# Fitting a nanobody to a FeoA-like domain

A tyrosine sits on one strand of our target, a FeoA-like domain-containing ferrous iron transporter protein from unclassified Lachnospiraceae. Its ring offers a surface to lean on, and its hydroxyl can form hydrogen bonds.

Target: MEEMGKKTVSLDRLKPGEKGWIKELLLEERTGRKLEDMGFQRGRPVECAYQSPWGDPAAYYVMGALVAIRRGEAGRIQVEIESGMENGVK

Starting nanobody: QVQLQESGGGLVQAGGSLRLSCAASGSSISDYLVGWYRQAPGKQRELVAVIGGGGANYADSVKGRFTISRDNAKNTVYLQMDSLRPEDTAVYYCNALHIYITGLGYWGQGTQVTVSS

Computed backbone of the complex, before any changes:
């Protein structure tokens, strides 16, 4: 198998039920600190729990609670997901 | 600002059913994503079910046994719990998260569910 490991996607690309690990917040400092205080810290697991019908906003399960995030902010949060065999060989 | 009050908890035998209610005041629940959480003694709080305009999602441990629903006219969210097991024993909390505001939600005070074997 040629690809094994992880890939990075923005948080807004997770669909309900999909999981990943917070890698980096590419947000201005004040907004980044706010999200870090809600649990969005490097290495933490995150799961998309709900997506509005239009994809904005969505809610993510992190540190024991749901946090609502607008797509613009979620699009600037990088998460690692496991690529699995399907991503590497396809 | 929304305020939440849970009710419907109690003592029930394994295999039984309970219906929890999360009654909201101060704002219409229709603008919120509402979740039921539970916390057993010595364990971390966990999400059980969530409902919003886009539908409902459930934790794997309760799929097929629990049903979340919303009645906007009564401004209330319900958790129907069937086929209860001793491991479902916990304090159940509801949480209302405003859909269009980045942030955390508002918590109720909780209602105890105890399932005896």

Numbering is sequential along each chain, rather than by an antibody scheme. The nanobody's CDR1 and CDR2 meet that tyrosine, Tyr50. Its framework and CDR3 cover the target's Leu66, and CDR3 reaches on toward helical Met38 and Glu73. All structures and outcomes here are predictions, untested by experiment.

Each mutant is compared with the parent sequence, the best design so far. Substitutions are always in the nanobody.

## T102I and L104E

With these CDR3 substitutions, predicted affinity is essentially unchanged. Ile102 trades threonine's hydrogen bond to the target's Glu73 for contact with Lys34 and Leu35, plus a backbone bond to Lys34. Glu104 largely gives up leucine's contact with the target's Met38. Gains and losses may cancel, and the parent stays.

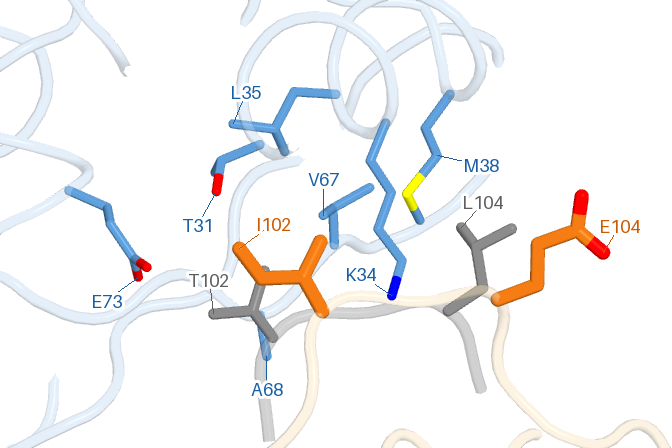
T102I and L104E near the target's Lys34, Leu35, Met38 and Glu73, with old side chains gray, new ones orange and target residues blue. The close-ups each come from a single predicted structure, whose polar contacts are dashed; only those that persist from model to model count as bonds in the text.

## G52T and I101P

This mutant is a poorer predicted binder. Gly52 in CDR2 only grazes the target's Tyr50, as Ile101 in CDR3 does Ala68, yet the model cannot place the mutant reliably. Either substitution could restrict its loop's backbone.

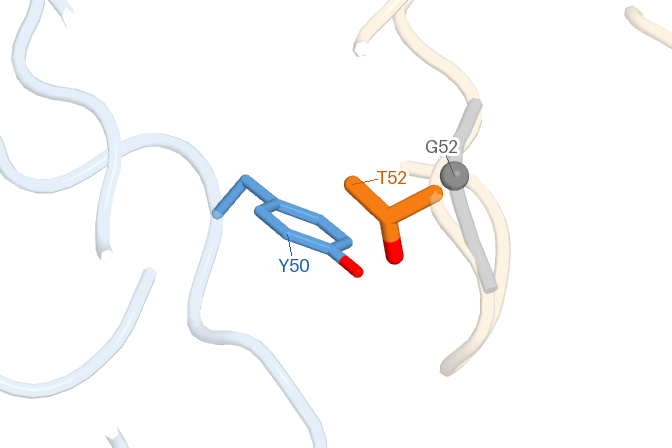
G52T, overlaid on the parent's pose, beside the target's Tyr50.

## Y100R and G103Y

The modelled interface holds level, so neither CDR3 substitution is kept. Arg100 swaps contact with the target's Pro57 for a backbone hydrogen bond to Arg70. Tyr103 replaces glycine's backbone bond to Ala68 with packing against Lys34, Leu35, Met38 and Val67, and takes over the Glu73 hydrogen bond from the nanobody's Thr102.

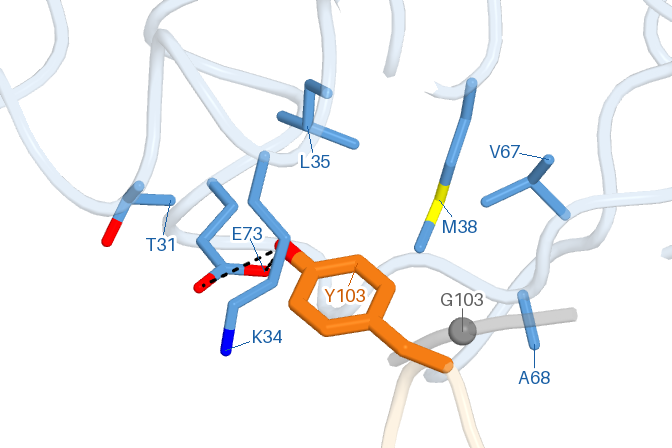
G103Y among the target's Lys34, Leu35, Met38, Val67 and Glu73.

## T102E

T102E is computed to be about neutral and is left behind. Glutamate forms a salt bridge with the target's Lys34, but also puts negative charge beside Glu73, threonine's former partner. Attraction and repulsion plausibly offset each other. The nanobody also loses some packing against Ala65 and Leu66.

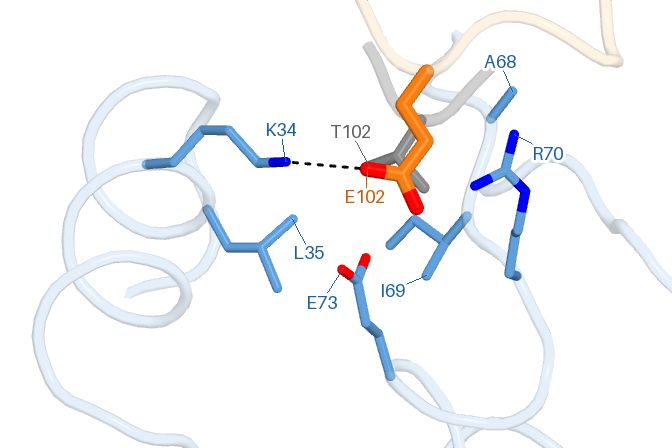
T102E with the target's Lys34 and Glu73.

## L97Y and T102D

By the model, this mutant is less likely to bind, and its position on the target is uncertain. In the parent, CDR3's Leu97 lies against the target's Leu66, Val67 and Ala68, where tyrosine may be too bulky. Aspartate at 102 could also repel Glu73.

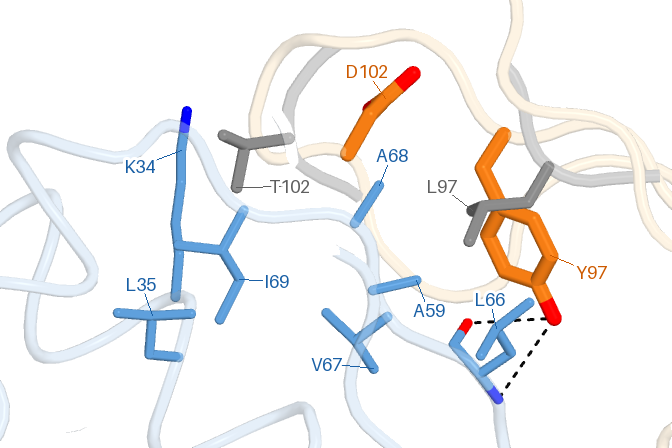
L97Y and T102D near the target's Lys34, Leu66, Val67 and Ala68.

## G54N and L97Y

Predicted affinity decreases, again without a dependable pose. G54N alters a CDR2 glycine whose backbone hydrogen-bonds to the target's Tyr50. Tyr97 is common to this mutant and the previous one, which makes it the likelier culprit without isolating it.

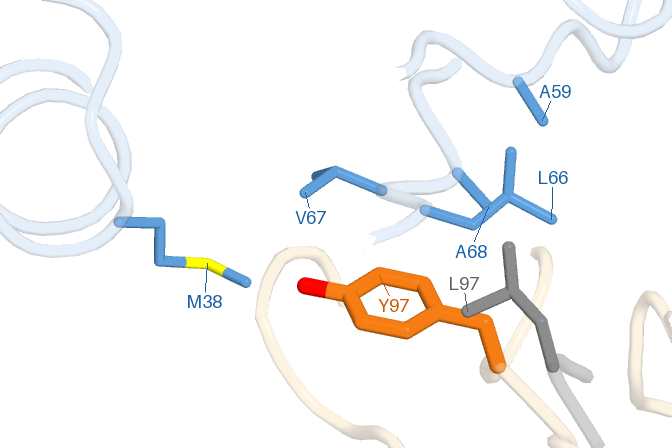
L97Y beside the target's Leu66, Val67 and Ala68.

## G55A and L97G

This pair is computed to be unfavorable, and no clear binding mode emerges. Gly55 in CDR2 only brushes the target's Tyr50, whereas L97G removes the whole side chain covering Leu66 through Ala68. Lost hydrophobic contact is a reasonable explanation, though alanine could contribute.

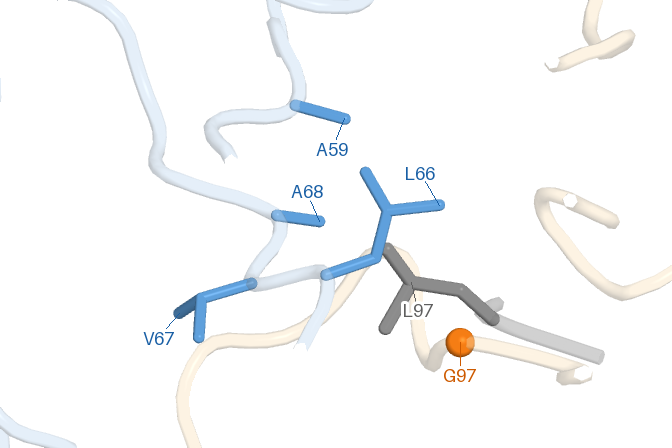
L97G opposite the target's Ala59, Leu66, Val67 and Ala68.

## G55N and Y100R

The modelled interface improves, and this mutant becomes the parent sequence. The new side chains explain little: Asn55 moves its faint contact from the target's Tyr50 to Trp54, and Arg100 leaves Pro57 to skim Arg70.

Elsewhere, the nanobody's Thr102 gains contact with Ile69, Gly105 forms a backbone bond with Leu66, and Trp107 settles against that leucine, while Tyr37 and Leu47 lose contacts there. The benefit may come from this reseating, and neither substitution can claim it alone.

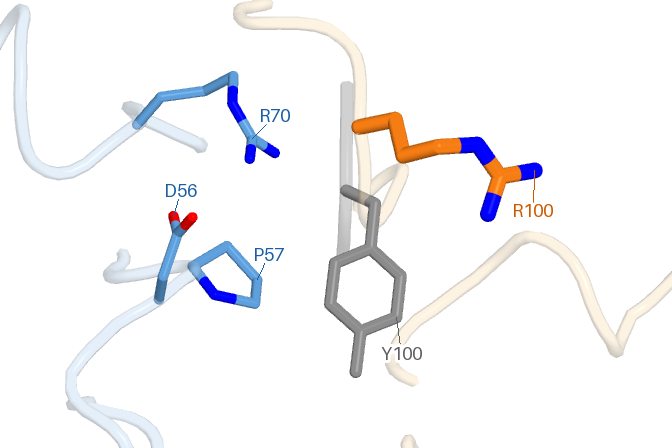
Y100R near the target's Asp56, Pro57 and Arg70.

## L97V

L97V makes a poorer predicted binder. The shorter valine still reaches the target's Ala68 but loses Leu66, as does the nanobody's Trp107. New contacts with Tyr50 and Pro57 do not compensate. Together with the tyrosine and glycine mutants, this lone substitution suggests that leucine's size and shape suit the spot.

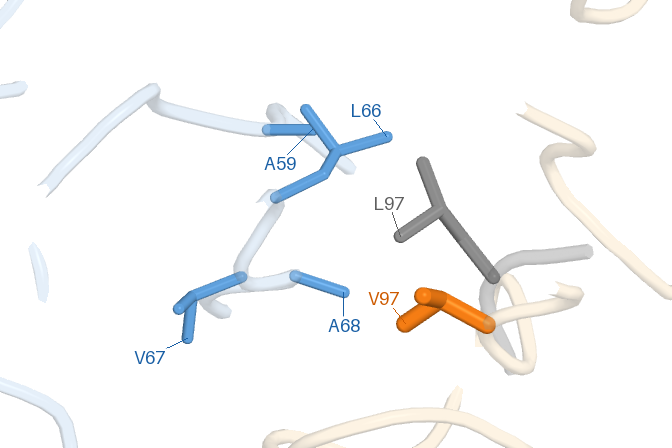
L97V facing the target's Leu66, Val67 and Ala68.

## R100W and T102V

Predicted affinity decreases sharply, and the model finds no convincing placement. The parent's Arg100 hardly engages the target, but Thr102 hydrogen-bonds to Lys34, Arg70 and Glu73. Valine lacks threonine's hydroxyl, yet so did the isoleucine tolerated earlier, so the bulky tryptophan or the combination may be responsible.

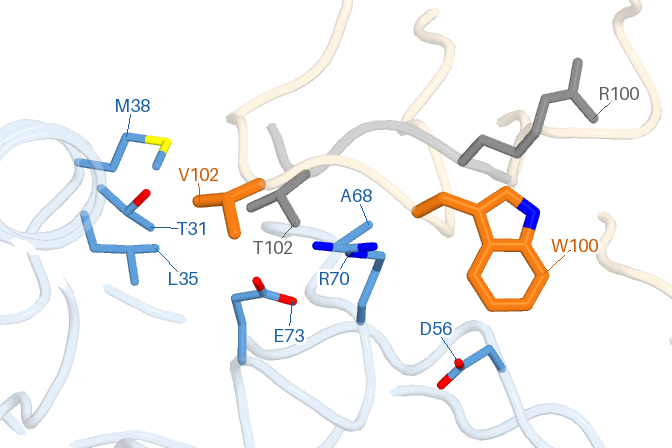
R100W and T102V near the target's Asp56, Arg70 and Glu73.

## L97Y and H98L

This mutant is far less likely to bind, by the model, which cannot settle on a pose. His98 in CDR3 has only glancing contact with the target's Ala68. Losing Leu97's fit against Leu66 and Ala68 is again the natural suspect, although H98L might disturb the loop too.

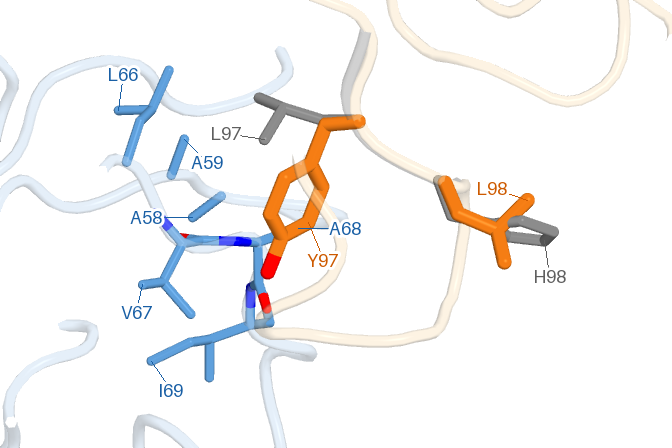
L97Y and H98L, overlaid on the parent's pose, along the target's Leu66, Val67 and Ala68.

## G103D

Predicted affinity hardly moves, and the parent stands. Aspartate keeps glycine's hydrogen bond to the target's Ala68, a backbone-to-backbone link that needs no particular side chain. The neighboring Thr102 loses its packing against Glu73 at no evident cost.

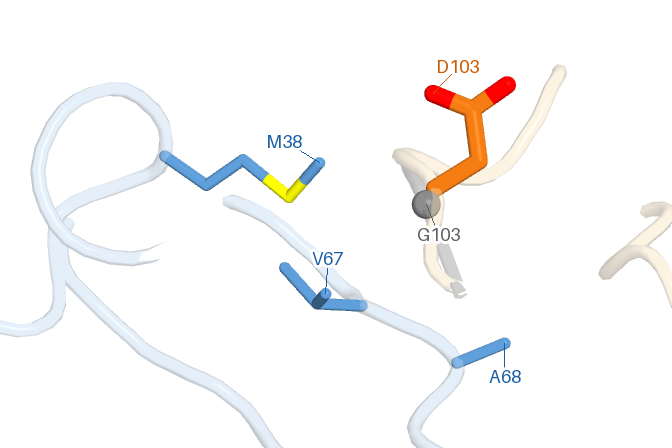
G103D beside the target's Met38, Val67 and Ala68.

## G105S

This CDR3 substitution is computed to be favorable and is carried forward. Serine gives up glycine's backbone bond to the target's Leu66 and makes no lasting contact itself. Instead, the nanobody shifts: Arg45 gains a backbone bond to Tyr61, Leu47 returns to Leu66, and Asn55 hydrogen-bonds to Tyr50. CDR3 loses contacts with Met38, Ala68 and Ile69. The gain seems indirect, arising from the new pose.

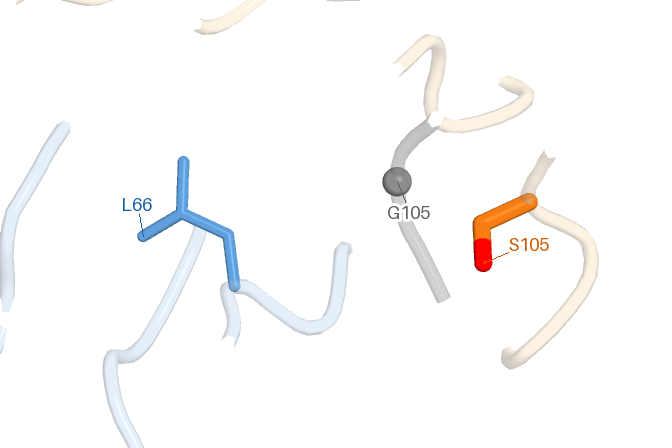
G105S near the target's Leu66.

## N95T and I99S

The modelled interface deteriorates markedly. The direct CDR3 contacts don't explain it: residue 95 remains at the fringe of the target's Leu66, and Ser99 touches Pro57 as isoleucine does, though with less hydrophobic surface. Farther away, the nanobody's Leu47 leaves Leu66, while Asn55 and Asn57 lose hydrogen bonds to the backbone of Gln51 and Ala49. Restored contacts with Met38 and Ala68 apparently cannot make up the difference.

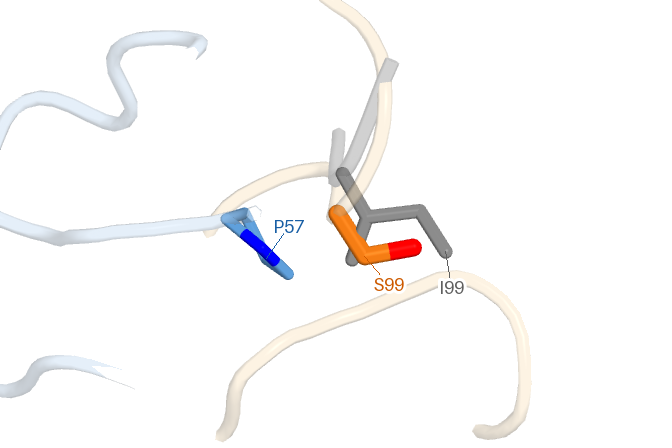
I99S against the target's Pro57.

## G54Y and N57Q

This CDR2 mutant is a better predicted binder and takes over as the parent sequence. Where glycine only skims the target's Tyr50 and Pro53, Tyr54 rests on Pro53, a contact that Asn55 gives up. Aromatic rings often pair well with proline. The longer Gln57 exchanges asparagine's hydrogen bond to the Ala49 backbone for contact with Pro16 and Tyr50. Added packing probably helps, but the two contributions cannot be separated.

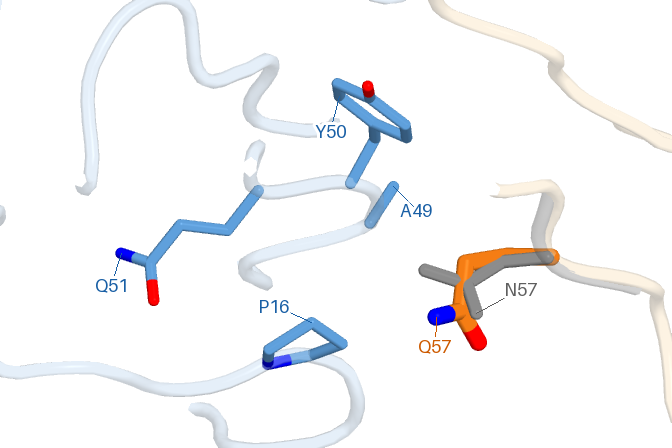
N57Q among the target's Pro16, Ala49, Tyr50 and Gln51.

## N55G and T102I

Predicted affinity decreases steeply. Glycine at 55 loses asparagine's packing against the target's Tyr50 and its hydrogen bonds to Tyr50 and the Gln51 backbone. New backbone bonds from CDR2 to Tyr50 do not rescue it. Ile102 stays against Lys34 and Leu35 but drops the Glu73 bond. Since T102I was tolerated earlier, losing Asn55 may matter more, though that comparison involves a different parent and partner substitution.

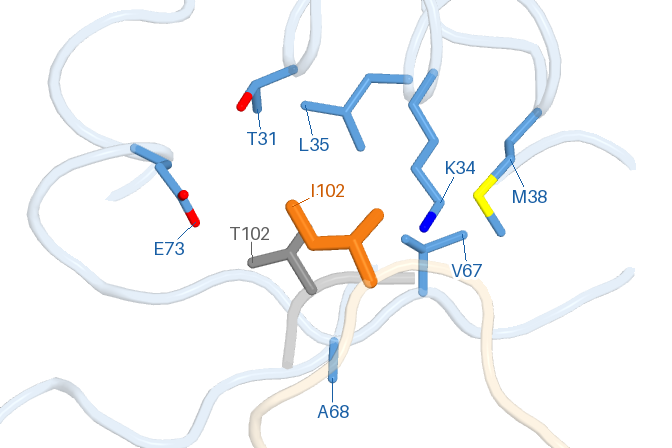
T102I near the target's Lys34, Leu35 and Glu73.

## The resulting design

The best design carries G54Y, G55N, N57Q, Y100R and G105S. It is a far better predicted binder than the starting nanobody, with a confidently modelled interface.

Final sequence: QVQLQESGGGLVQAGGSLRLSCAASGSSISDYLVGWYRQAPGKQRELVAVIGGYNAQYADSVKGRFTISRDNAKNTVYLQMDSLRPEDTAVYYCNALHIRITGLSYWGQGTQVTVSS

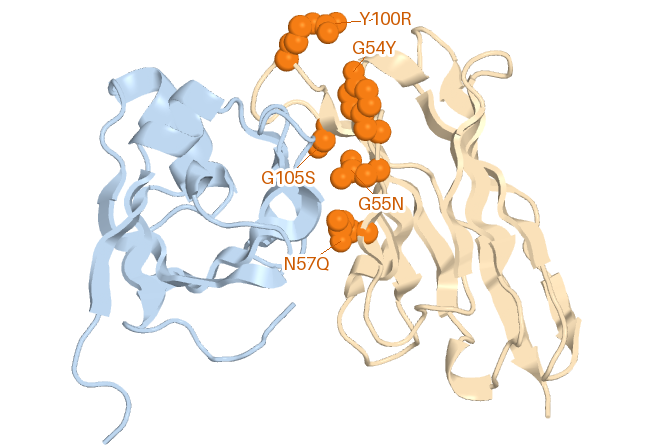
The final complex, with the target pale blue, the nanobody pale orange and side chains that differ from the start as orange spheres.

## What this target wants

The predictions favor hydrophobic cover for the target's Leu66 and Ala68. Leucine at nanobody position 97 has the clearest support, with framework Tyr37, Leu47 and CDR2's Val50 also gathered around Leu66.

Around the target's Tyr50, they favor packing combined with hydrogen bonds: Asn55 supplies both, while Leu33 and Gln57 add contact. The target's Pro53 and Pro57 take ring or aliphatic partners, here Tyr54 and Ile99. The evidence for Tyr54, Asn55, Gln57 and Ile99 comes from paired substitutions, as does that for Arg100. Serine at 105 appears to help through the pose.

The helical side is more forgiving. Thr102 suits the target's Lys34, Leu35 and Glu73, but extra contacts or negative charge at 102 to 104 bring no computed gain. The predictions argue against shrinking or enlarging Leu97, and for caution with the pairs G52T/I101P, N95T/I99S, R100W/T102V and N55G/T102I.